# Substitutions in a nanobody against a mycobilin-producing heme oxygenase

The most distinctive feature of this site is an arginine on a target helix, its positive charge set among hydrophobic and aromatic neighbors. The target is a bacterial heme oxygenase of the mycobilin-producing type, an enzyme that breaks down heme. The binder is a nanobody of 117 residues, numbered sequentially along the chain shown.

Target sequence: MIVVHTRLPIKEEFQEQFLKHLQKRSHDELSAMEGFEGISILKPLTVPHMLPNNTFVIETKWKDLESFLGYTRSEAFKKSHENLPPQEWFAGAASVEVFEA

Starting nanobody: QVQLQESGGGLVQAGGSLRLSCKASGIISNIFYETWYRQAPGKERELVALIFSNGSSATVDSVKGRFTISRDNVQNTVYLEMNNLKPEDTAVYYCNAFDGARGKDYWGQGTQVTVSS

A model of the two together, with the target as the first chain:
């Protein structure tokens, strides 16, 4: 199983709006993708005595790498990347991490 | 437009090592990820490894621990380090780059790797 984390650093003042933006998105098209196994939205949590955390993580689970790559080439992927939030909301560059589970 | 050129293939004995290179030329700023695929005679093309523009990478289970993908952003070159090669690794190896902004794939012409027993 492949786990993909899309990491999105969001300025504190925009985090509530960004969460609402994410919650309005439908996951139906993603659920229909070959090899899709799940999605989670991880909200940043700042813990006392730890470094501040401003990064949302969209976690998707896939049967294998090829399933994920197929998704990136799909209309579902293109649609999910339309109407992006204003660039001013971001505290840093988006990034992707891939894990084996 | 992006053009890809693979190199570094050849004949190697089982247990040996090779390093494949995929040099990109043209406008590469929109590349979301690069991949290595391979195709053995009479078989379908299969994924080997991928690397994202931020450097995060993964390999498939069949080559895990033996192959490593990496990128040199100065030379605009993606590498596949292949260690402990087996006859089963014999194939034509292809690199691919995916332009996320245009939704387009670019492919190299391939490089032959032959692993003898």
């Amino acid at each position: 199983m492949i786990v993909v984390h899309t990491r999105l650093p969001i300025k504190e003042e925009f985090q509530e709006q960004f969460l609402k933006h994410l919650q309005k998105r439908s996951h139906d098209e993603l659920s229909a993708m070959e090899g899709f196994e799940g999605i989670s939205i991880l909200k940043p949590l700042t813990v006392p005595h730890m470094l501040p955390n401003n990064t949302f993580v969209i976690e998707t689970k896939w049967k294998d790498l090829e399933s994920f790559l197929g998704y990136t080439r799909s209309e579902a992927f293109k649609k999910s990347h339309e109407n992006l939030p204003p660039q001013e909301w971001f505290a840093g560059a988006a990034s992707v991490e891939v894990f084996e589970a | 437009q992006v053009q890809l050129q693979e190199s570094g293939g050849g004949l190697v004995q089982a247990g040996g090592s090779l390093r494949l290179s995929c040099k990109a030329s043209g406008i590469i700023s929109n590349i979301f990820y690069e991949t290595w695929y391979r195709q053995a005679p009479g078989k379908e093309r299969e994924l080997v490894a991928l690397i994202f523009s931020n450097g995060s990478s993964a390999t498939v289970d069949s080559v895990k621990g033996r192959f490593t993908i990496s990128r040199d952003n100065v030379q605009n070159t993606v590498y596949l380090e292949m260690n402990n090669l087996k006859p089963e690794d014999t194939a034509v190896y292809y690199c691919n780059a995916f332009d996320g902004a245009r939704g387009k794939d670019y492919w190299g012409q391939g490089t032959q790797v032959t692993v003898s027993s």

Every structure and binding effect in this document was inferred by computation, not observed. Each mutant was built from the running best and replaced it only if it was predicted to be better.

The arginine is the target's R73. In the starting model, the binder's Y33 (CDR1) and D105 (CDR3) both engaged it, D105 through a salt bridge. Nearby, F32 (CDR1) lay against the target's F77 and V96, while F52 (CDR2) covered F68, V96 and V98. At the edge, the framework residue K64 formed a salt bridge with the target's E100.

## Y33I with A58T

The first mutant changed two binder residues. Y33, in CDR1, packed against the target's L69, T72 and R73 and hydrogen-bonded to T72 and R73. A58, in CDR2, only grazed the target's L65. The pair underperformed the starting design in silico, which remained the running best. The mutant's interface was not modelled with confidence, so its new contacts cannot be read. Isoleucine has neither an aromatic ring nor a hydroxyl, which may have contributed, but the effect of A58T was not separated.

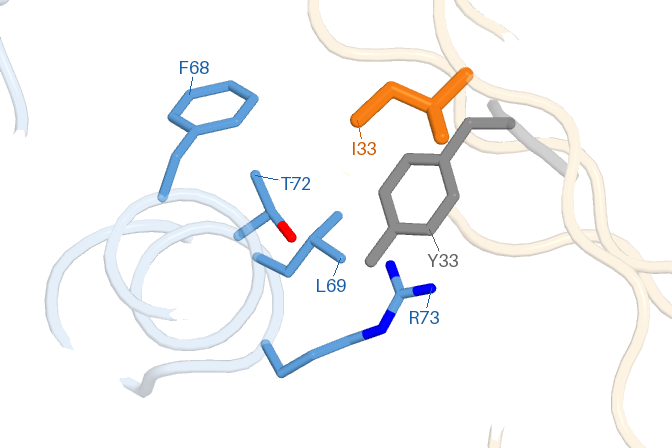
Close-up of Y33I with the target's F68, L69, T72 and R73; the old side chain is gray, the new one orange and the target's residues blue. Here and below, any dashes link polar atoms that lie close in one sampled model; some don't hold up in repeat predictions, and the text doesn't count them.

## F32W with Y33N

Here two neighboring CDR1 residues changed together. F32 lay against the target's F77 and V96, and Y33 made the L69, T72 and R73 contacts described above. The result was a predicted loss, and the running best was unchanged. Again no reliable placement emerged for either new side chain. Asparagine is polar but has no ring to cover the target's L69, a plausible part of the loss; the larger tryptophan may equally have been at fault.

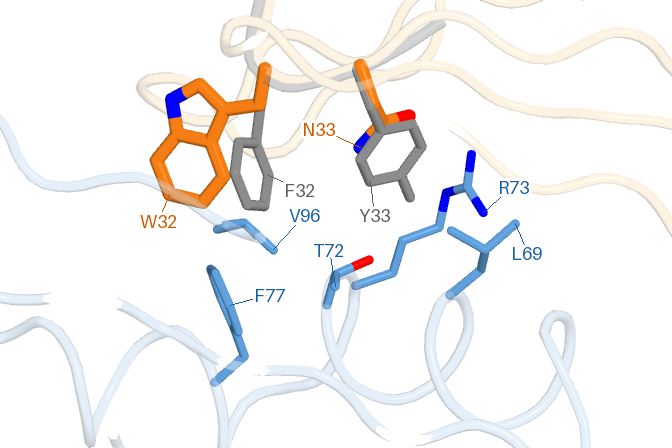
Close-up of F32W and Y33N, laid onto the earlier design's pose, with the target's L69, T72, R73, F77 and V96.

## Y33F with S57F

Y33F kept the ring at position 33 and removed only the hydroxyl, in a residue that both packed on and hydrogen-bonded to the target. S57F placed a large aromatic in CDR2, where serine had no steady target contact. This mutant also underperformed in silico and was set aside. Its interface could not be modelled confidently. Phenylalanine cannot make tyrosine's side-chain hydrogen bonds, which may explain some of the loss, though the bulk added at position 57 is an equally open explanation.

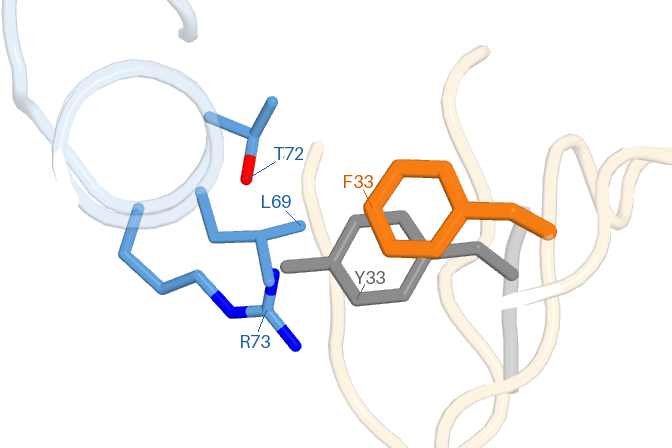
Close-up of Y33F with the target's L69, T72 and R73.

## S57G

This substitution acted alone, replacing the same CDR2 serine, which had no steady contact with the target, with glycine. It gave a predicted gain, and the mutant became the running best. G57 came just close enough to graze the target's V98, and the adjacent S56 now packed on the target's E97, while Y33 no longer packed on R73. These shifts are small and mixed. Glycine's greater flexibility may have let the loop settle better, but the contacts do not prove it.

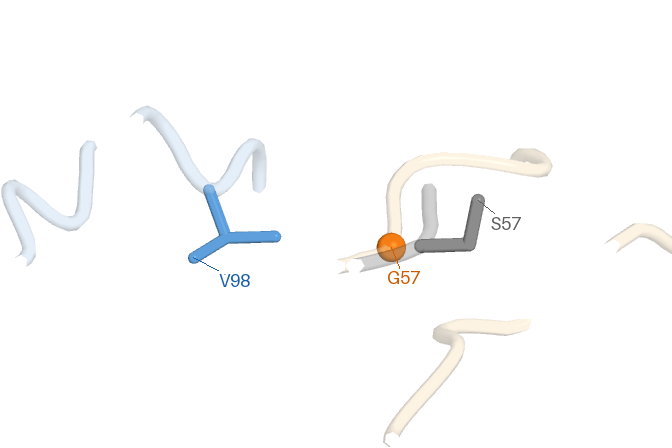
Close-up of S57G with the target's V98.

## F98Y

In the running best, F98 in CDR3 packed on the target's R73. Tyrosine keeps the ring and adds a hydroxyl. The mutant outperformed its parent in silico and was carried forward. Y98 still packed on R73 and gained a side-chain hydrogen bond to the backbone of the target's T72. That added polar contact is a reasonable explanation for the gain, although its worth cannot be judged from this comparison alone.

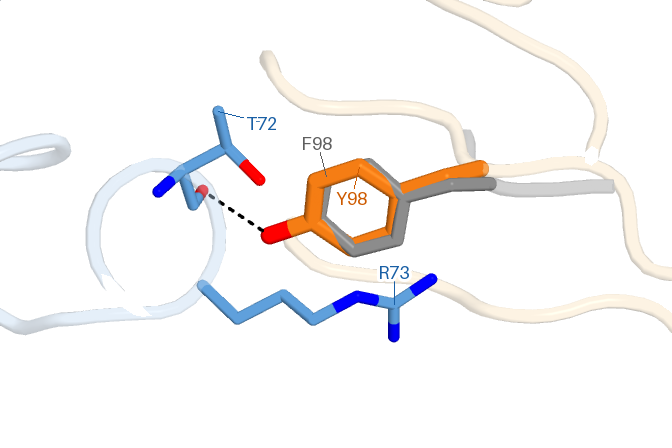
Close-up of F98Y with the target's T72 and R73.

## F32W with S56K

F32 now packed on the target's T72, F77 and V96. S56, in CDR2, packed on E97 and used its side chain to hydrogen-bond to the backbone of V98. Replacing both produced a large predicted loss, so the running best stayed in place. No dependable pose was available to show where the new side chains went. Both are larger than the residues they replaced, and crowding is a likely cause, but the two effects cannot be divided.

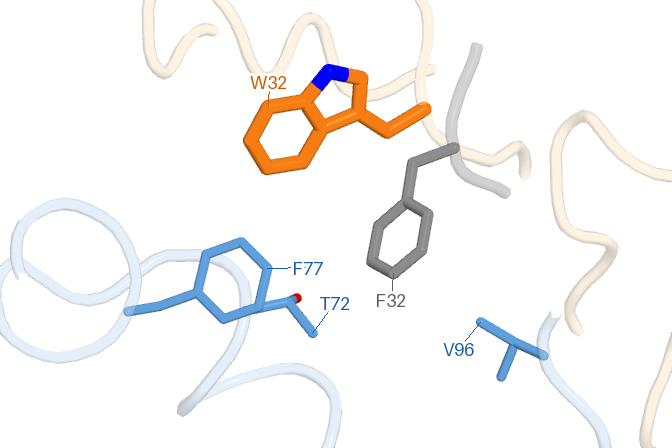
Close-up of F32W with the target's T72, F77 and V96.

## T35V

T35, at the end of CDR1, made only marginal contact with the target's L69. Valine is similar in size but lacks the hydroxyl. Despite that modest change, the mutant fell far behind the running best in silico and was not kept. V35 had no steady target contact, and S56 lost its packing on E97. Those differences seem too small to account for so large a loss; the missing hydroxyl may have mattered within the nanobody itself.

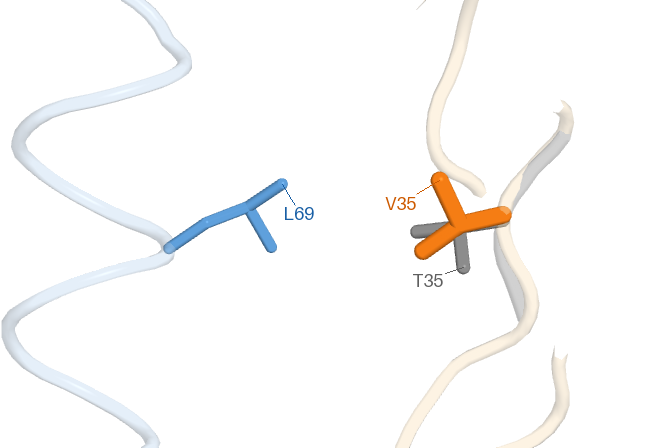
Close-up of T35V with the target's L69.

## Y98F with D105A

Both substitutions fell in CDR3. Y98 packed on the target's R73 and hydrogen-bonded to the backbone of T72, while D105 held R73 in a salt bridge. The double mutant suffered a large predicted loss and was dropped. F98 packed on T72 and R73, Y33 regained packing on R73, and A105 merely brushed that arginine. Alanine carries no charge, so losing the salt bridge is a likely contributor, although Y98F changed at the same time.

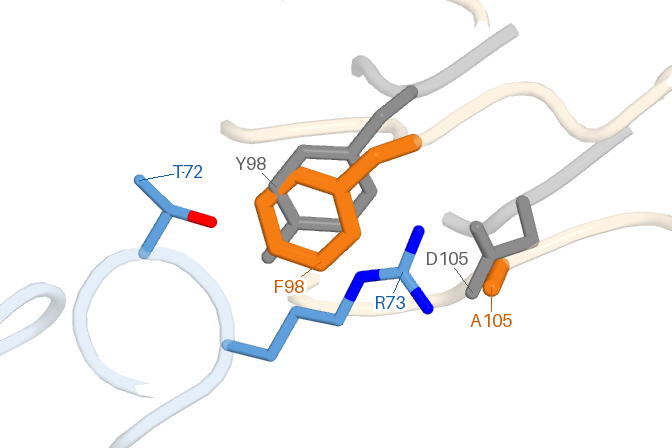
Close-up of Y98F and D105A with the target's T72 and R73.

## F32Y with Y98F

This mutant added a hydroxyl at position 32, where F32 packed on the target's T72, F77 and V96, and removed one at position 98, where Y98 met T72 and R73. It performed about as well as the running best in silico, which was retained. Y32 kept F77 and V96 but not T72; F98 packed on T72 and R73 without the hydrogen bond. Both positions remained aromatic, which may be why so little changed overall.

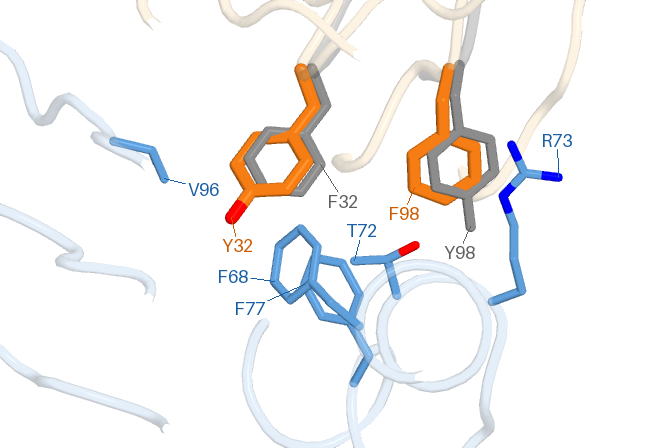
Close-up of F32Y and Y98F with the target's F68, T72, R73, F77 and V96.

## F32Y

Tested alone, F32Y again put tyrosine where phenylalanine packed on the target's T72, F77 and V96. The prediction was essentially level, and the running best did not change. Y32 packed on the same three residues. The shared aromatic ring probably accounts for the similarity, since the added hydroxyl made no listed hydrogen bond with the target.

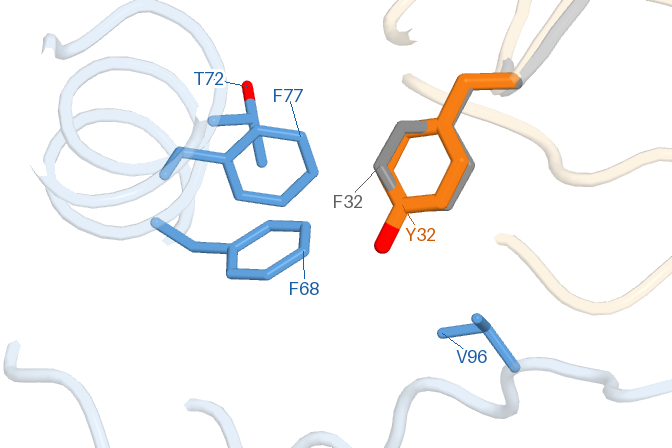
Close-up of F32Y with the target's F68, T72, F77 and V96.

## Y98T

Y98 packed on the target's R73 and hydrogen-bonded to the backbone of T72. Threonine retains a hydroxyl but is much smaller and has no ring. On its own, this substitution caused a large predicted loss and was rejected. The model gave no trustworthy position for T98. Losing the aromatic surface is the likeliest explanation, as a hydroxyl was still present.

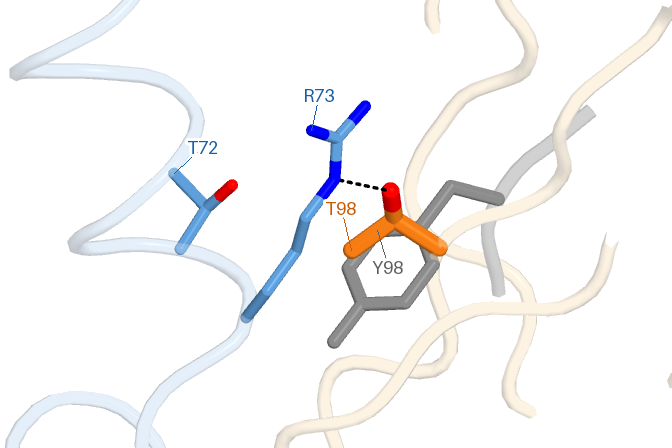
Close-up of Y98T with the target's T72 and R73.

## F32L with F52N

Two aromatics were replaced here. F32 packed on the target's T72, F77 and V96, and F52, in CDR2, packed on F68, V96 and V98. The mutant was predicted to be far worse, leaving the running best as it was. Its interface was too uncertain to interpret. Polar asparagine is poorly suited to F52's hydrophobic surroundings, and leucine lacks F32's ring; either could have contributed.

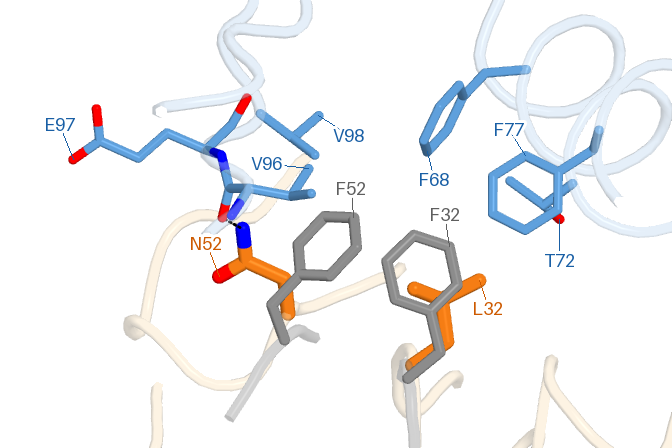
Close-up of F52N and F32L with the target's F68, T72, F77, V96, E97 and V98.

## N54S with G100D

N54, in CDR2, used its side chain to hydrogen-bond to the backbone of the target's V96. G100, in CDR3, had no steady target contact. Together the substitutions brought a predicted gain, and this mutant became the running best. S54 preserved the hydrogen bond to V96, while D100 packed on the target's F77. The new contact came from D100, so it may have helped, but neither substitution was tested alone.

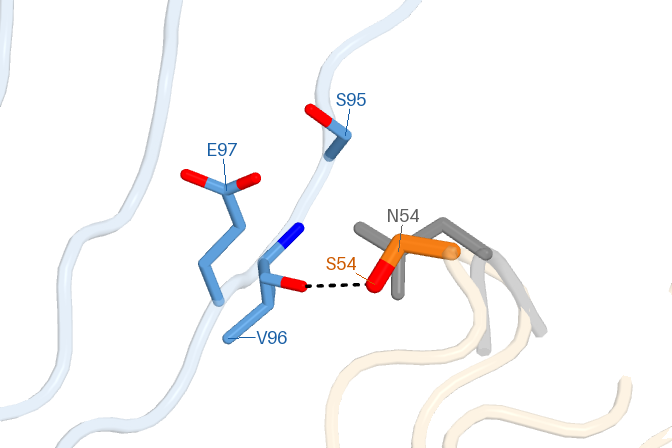
Close-up of N54S with the target's S95, V96 and E97.

## T59I

T59, at the end of CDR2, had no steady contact with the target. Exchanging it for the more hydrophobic isoleucine led to a predicted loss, and the running best was kept. I59 had no steady target contact either. The interface therefore offers no explanation; an effect within the nanobody is possible but was not shown.

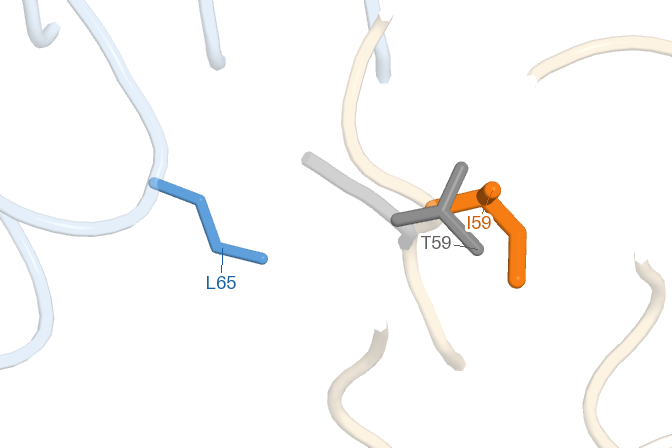
Close-up of T59I with the target's L65.

## F32Y with G103F

F32 packed on the target's T72, F77 and V96, whereas G103, in CDR3, made no steady contact. Changing both yielded a mutant that outperformed the running best in silico and took its place. Y32 packed on F77 and V96. F103 covered F77, K78 and H81, Y33 added packing on F68, and D100 hydrogen-bonded to H81. The large new aromatic surface at position 103 is a likely source of the gain, especially as F32Y alone had been neutral in an earlier background, but the pair was not separated here.

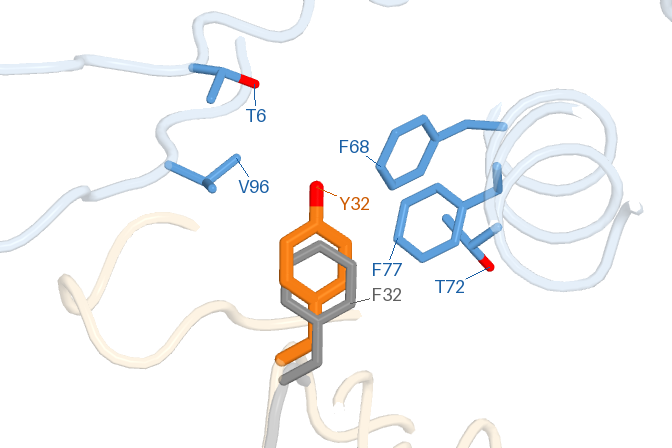
Close-up of F32Y with the target's T6, F68, T72, F77 and V96.

## Y98F

In this background Y98 packed on the target's T72 and R73 and hydrogen-bonded to the backbone of T72. Removing its hydroxyl left predicted performance about the same, so the running best kept its tyrosine. F98 held the packing on T72 and R73 and reached F77 as well. That extra aromatic contact may have offset the lost hydrogen bond.

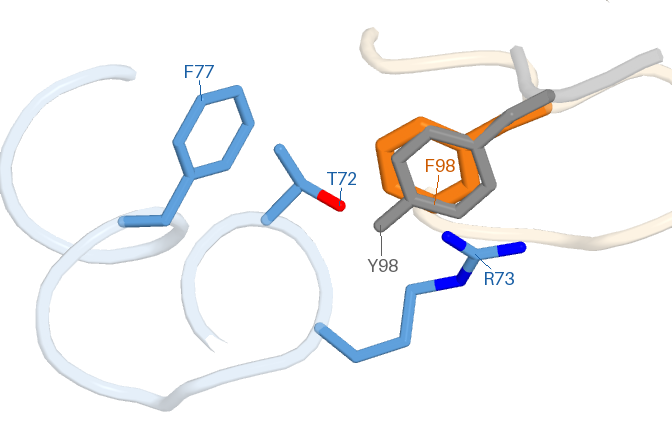
Close-up of Y98F with the target's T72, R73 and F77.

## Y33S with S54A

Y33 packed on the target's F68, L69 and T72 and hydrogen-bonded to T72 and R73; S54 hydrogen-bonded through its side chain to the backbone of V96. The double mutant underperformed in silico and was not adopted. S33 scarcely reached R73. A54 packed on S95 and bonded backbone to backbone with V96, as S56 also did, but S56 lost its packing on E97. N96 gained a hydrogen bond to R73. Serine's lack of a ring probably contributed, though S54A was not isolated.

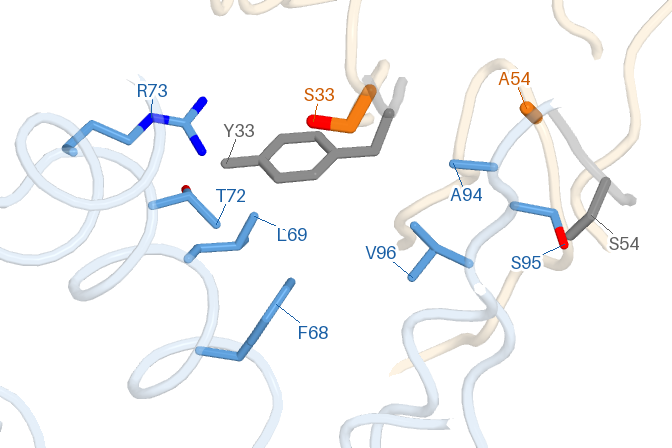
Close-up of Y33S and S54A with the target's F68, L69, T72, R73, A94, S95 and V96.

## S56R

S56 packed on the target's E97 and hydrogen-bonded through its side chain to the backbone of V98. Arginine, much larger and positively charged, caused a large predicted loss, and the running best stood. R56 made only slight contact with V96 and E97. N96 gained a hydrogen bond to R73, but packing disappeared between Y33 and F68, A58 and V98, and K64 and E100. Arginine's bulk likely disturbed this close-packed edge.

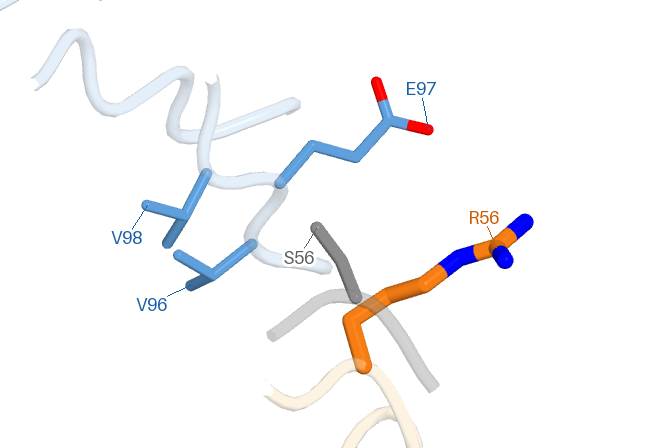
Close-up of S56R with the target's V96, E97 and V98.

## The overall best design

The best design was the F32Y and G103F mutant, which also carried S57G, F98Y, N54S and G100D from earlier rounds. It was predicted to be far better than the starting nanobody, with a confidently modelled interface.

Final nanobody: QVQLQESGGGLVQAGGSLRLSCKASGIISNIYYETWYRQAPGKERELVALIFSSGSGATVDSVKGRFTISRDNVQNTVYLEMNNLKPEDTAVYYCNAYDDARFKDYWGQGTQVTVSS

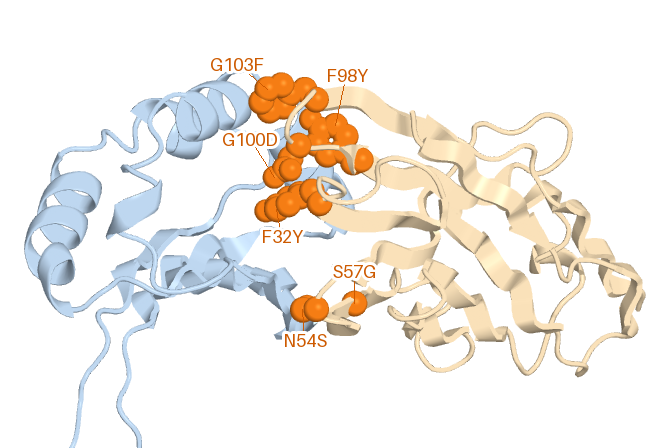
The whole final complex, with the target in pale blue, the binder in pale orange and the side chains that differ from the start as orange spheres.

## What this target wants from a binder

The predictions favored aromatic side chains over the helix that carries F68, L69, T72, R73 and F77. At binder position 33, tyrosine combined packing with hydrogen bonds; isoleucine, asparagine, phenylalanine and serine all accompanied losses, though always beside another substitution. At position 32, phenylalanine and tyrosine were nearly interchangeable, while tryptophan and leucine appeared only in losing pairs. Position 98 also favored a ring: threonine alone was far worse, and tyrosine's early advantage over phenylalanine was not evident later.

R73 called for a negative partner. D105 filled that role, and its loss to alanine, together with Y98F, was costly. Farther along the helix, D100 and F103 reached F77 and H81, suggesting value in an acid and a large aromatic there, although each arrived as part of a pair.

Along the strand with V96, E97 and V98, F52 supplied hydrophobic cover, while residues 54 and 56 favored small, polar side chains able to hydrogen-bond to the backbone. Arginine at 56 is best avoided, and lysine there also accompanied a large loss. Glycine suited position 57. T35 and T59 were best left alone, even though their contacts do not explain why. K64's salt bridge with E100 looks worth keeping, but it was never tested.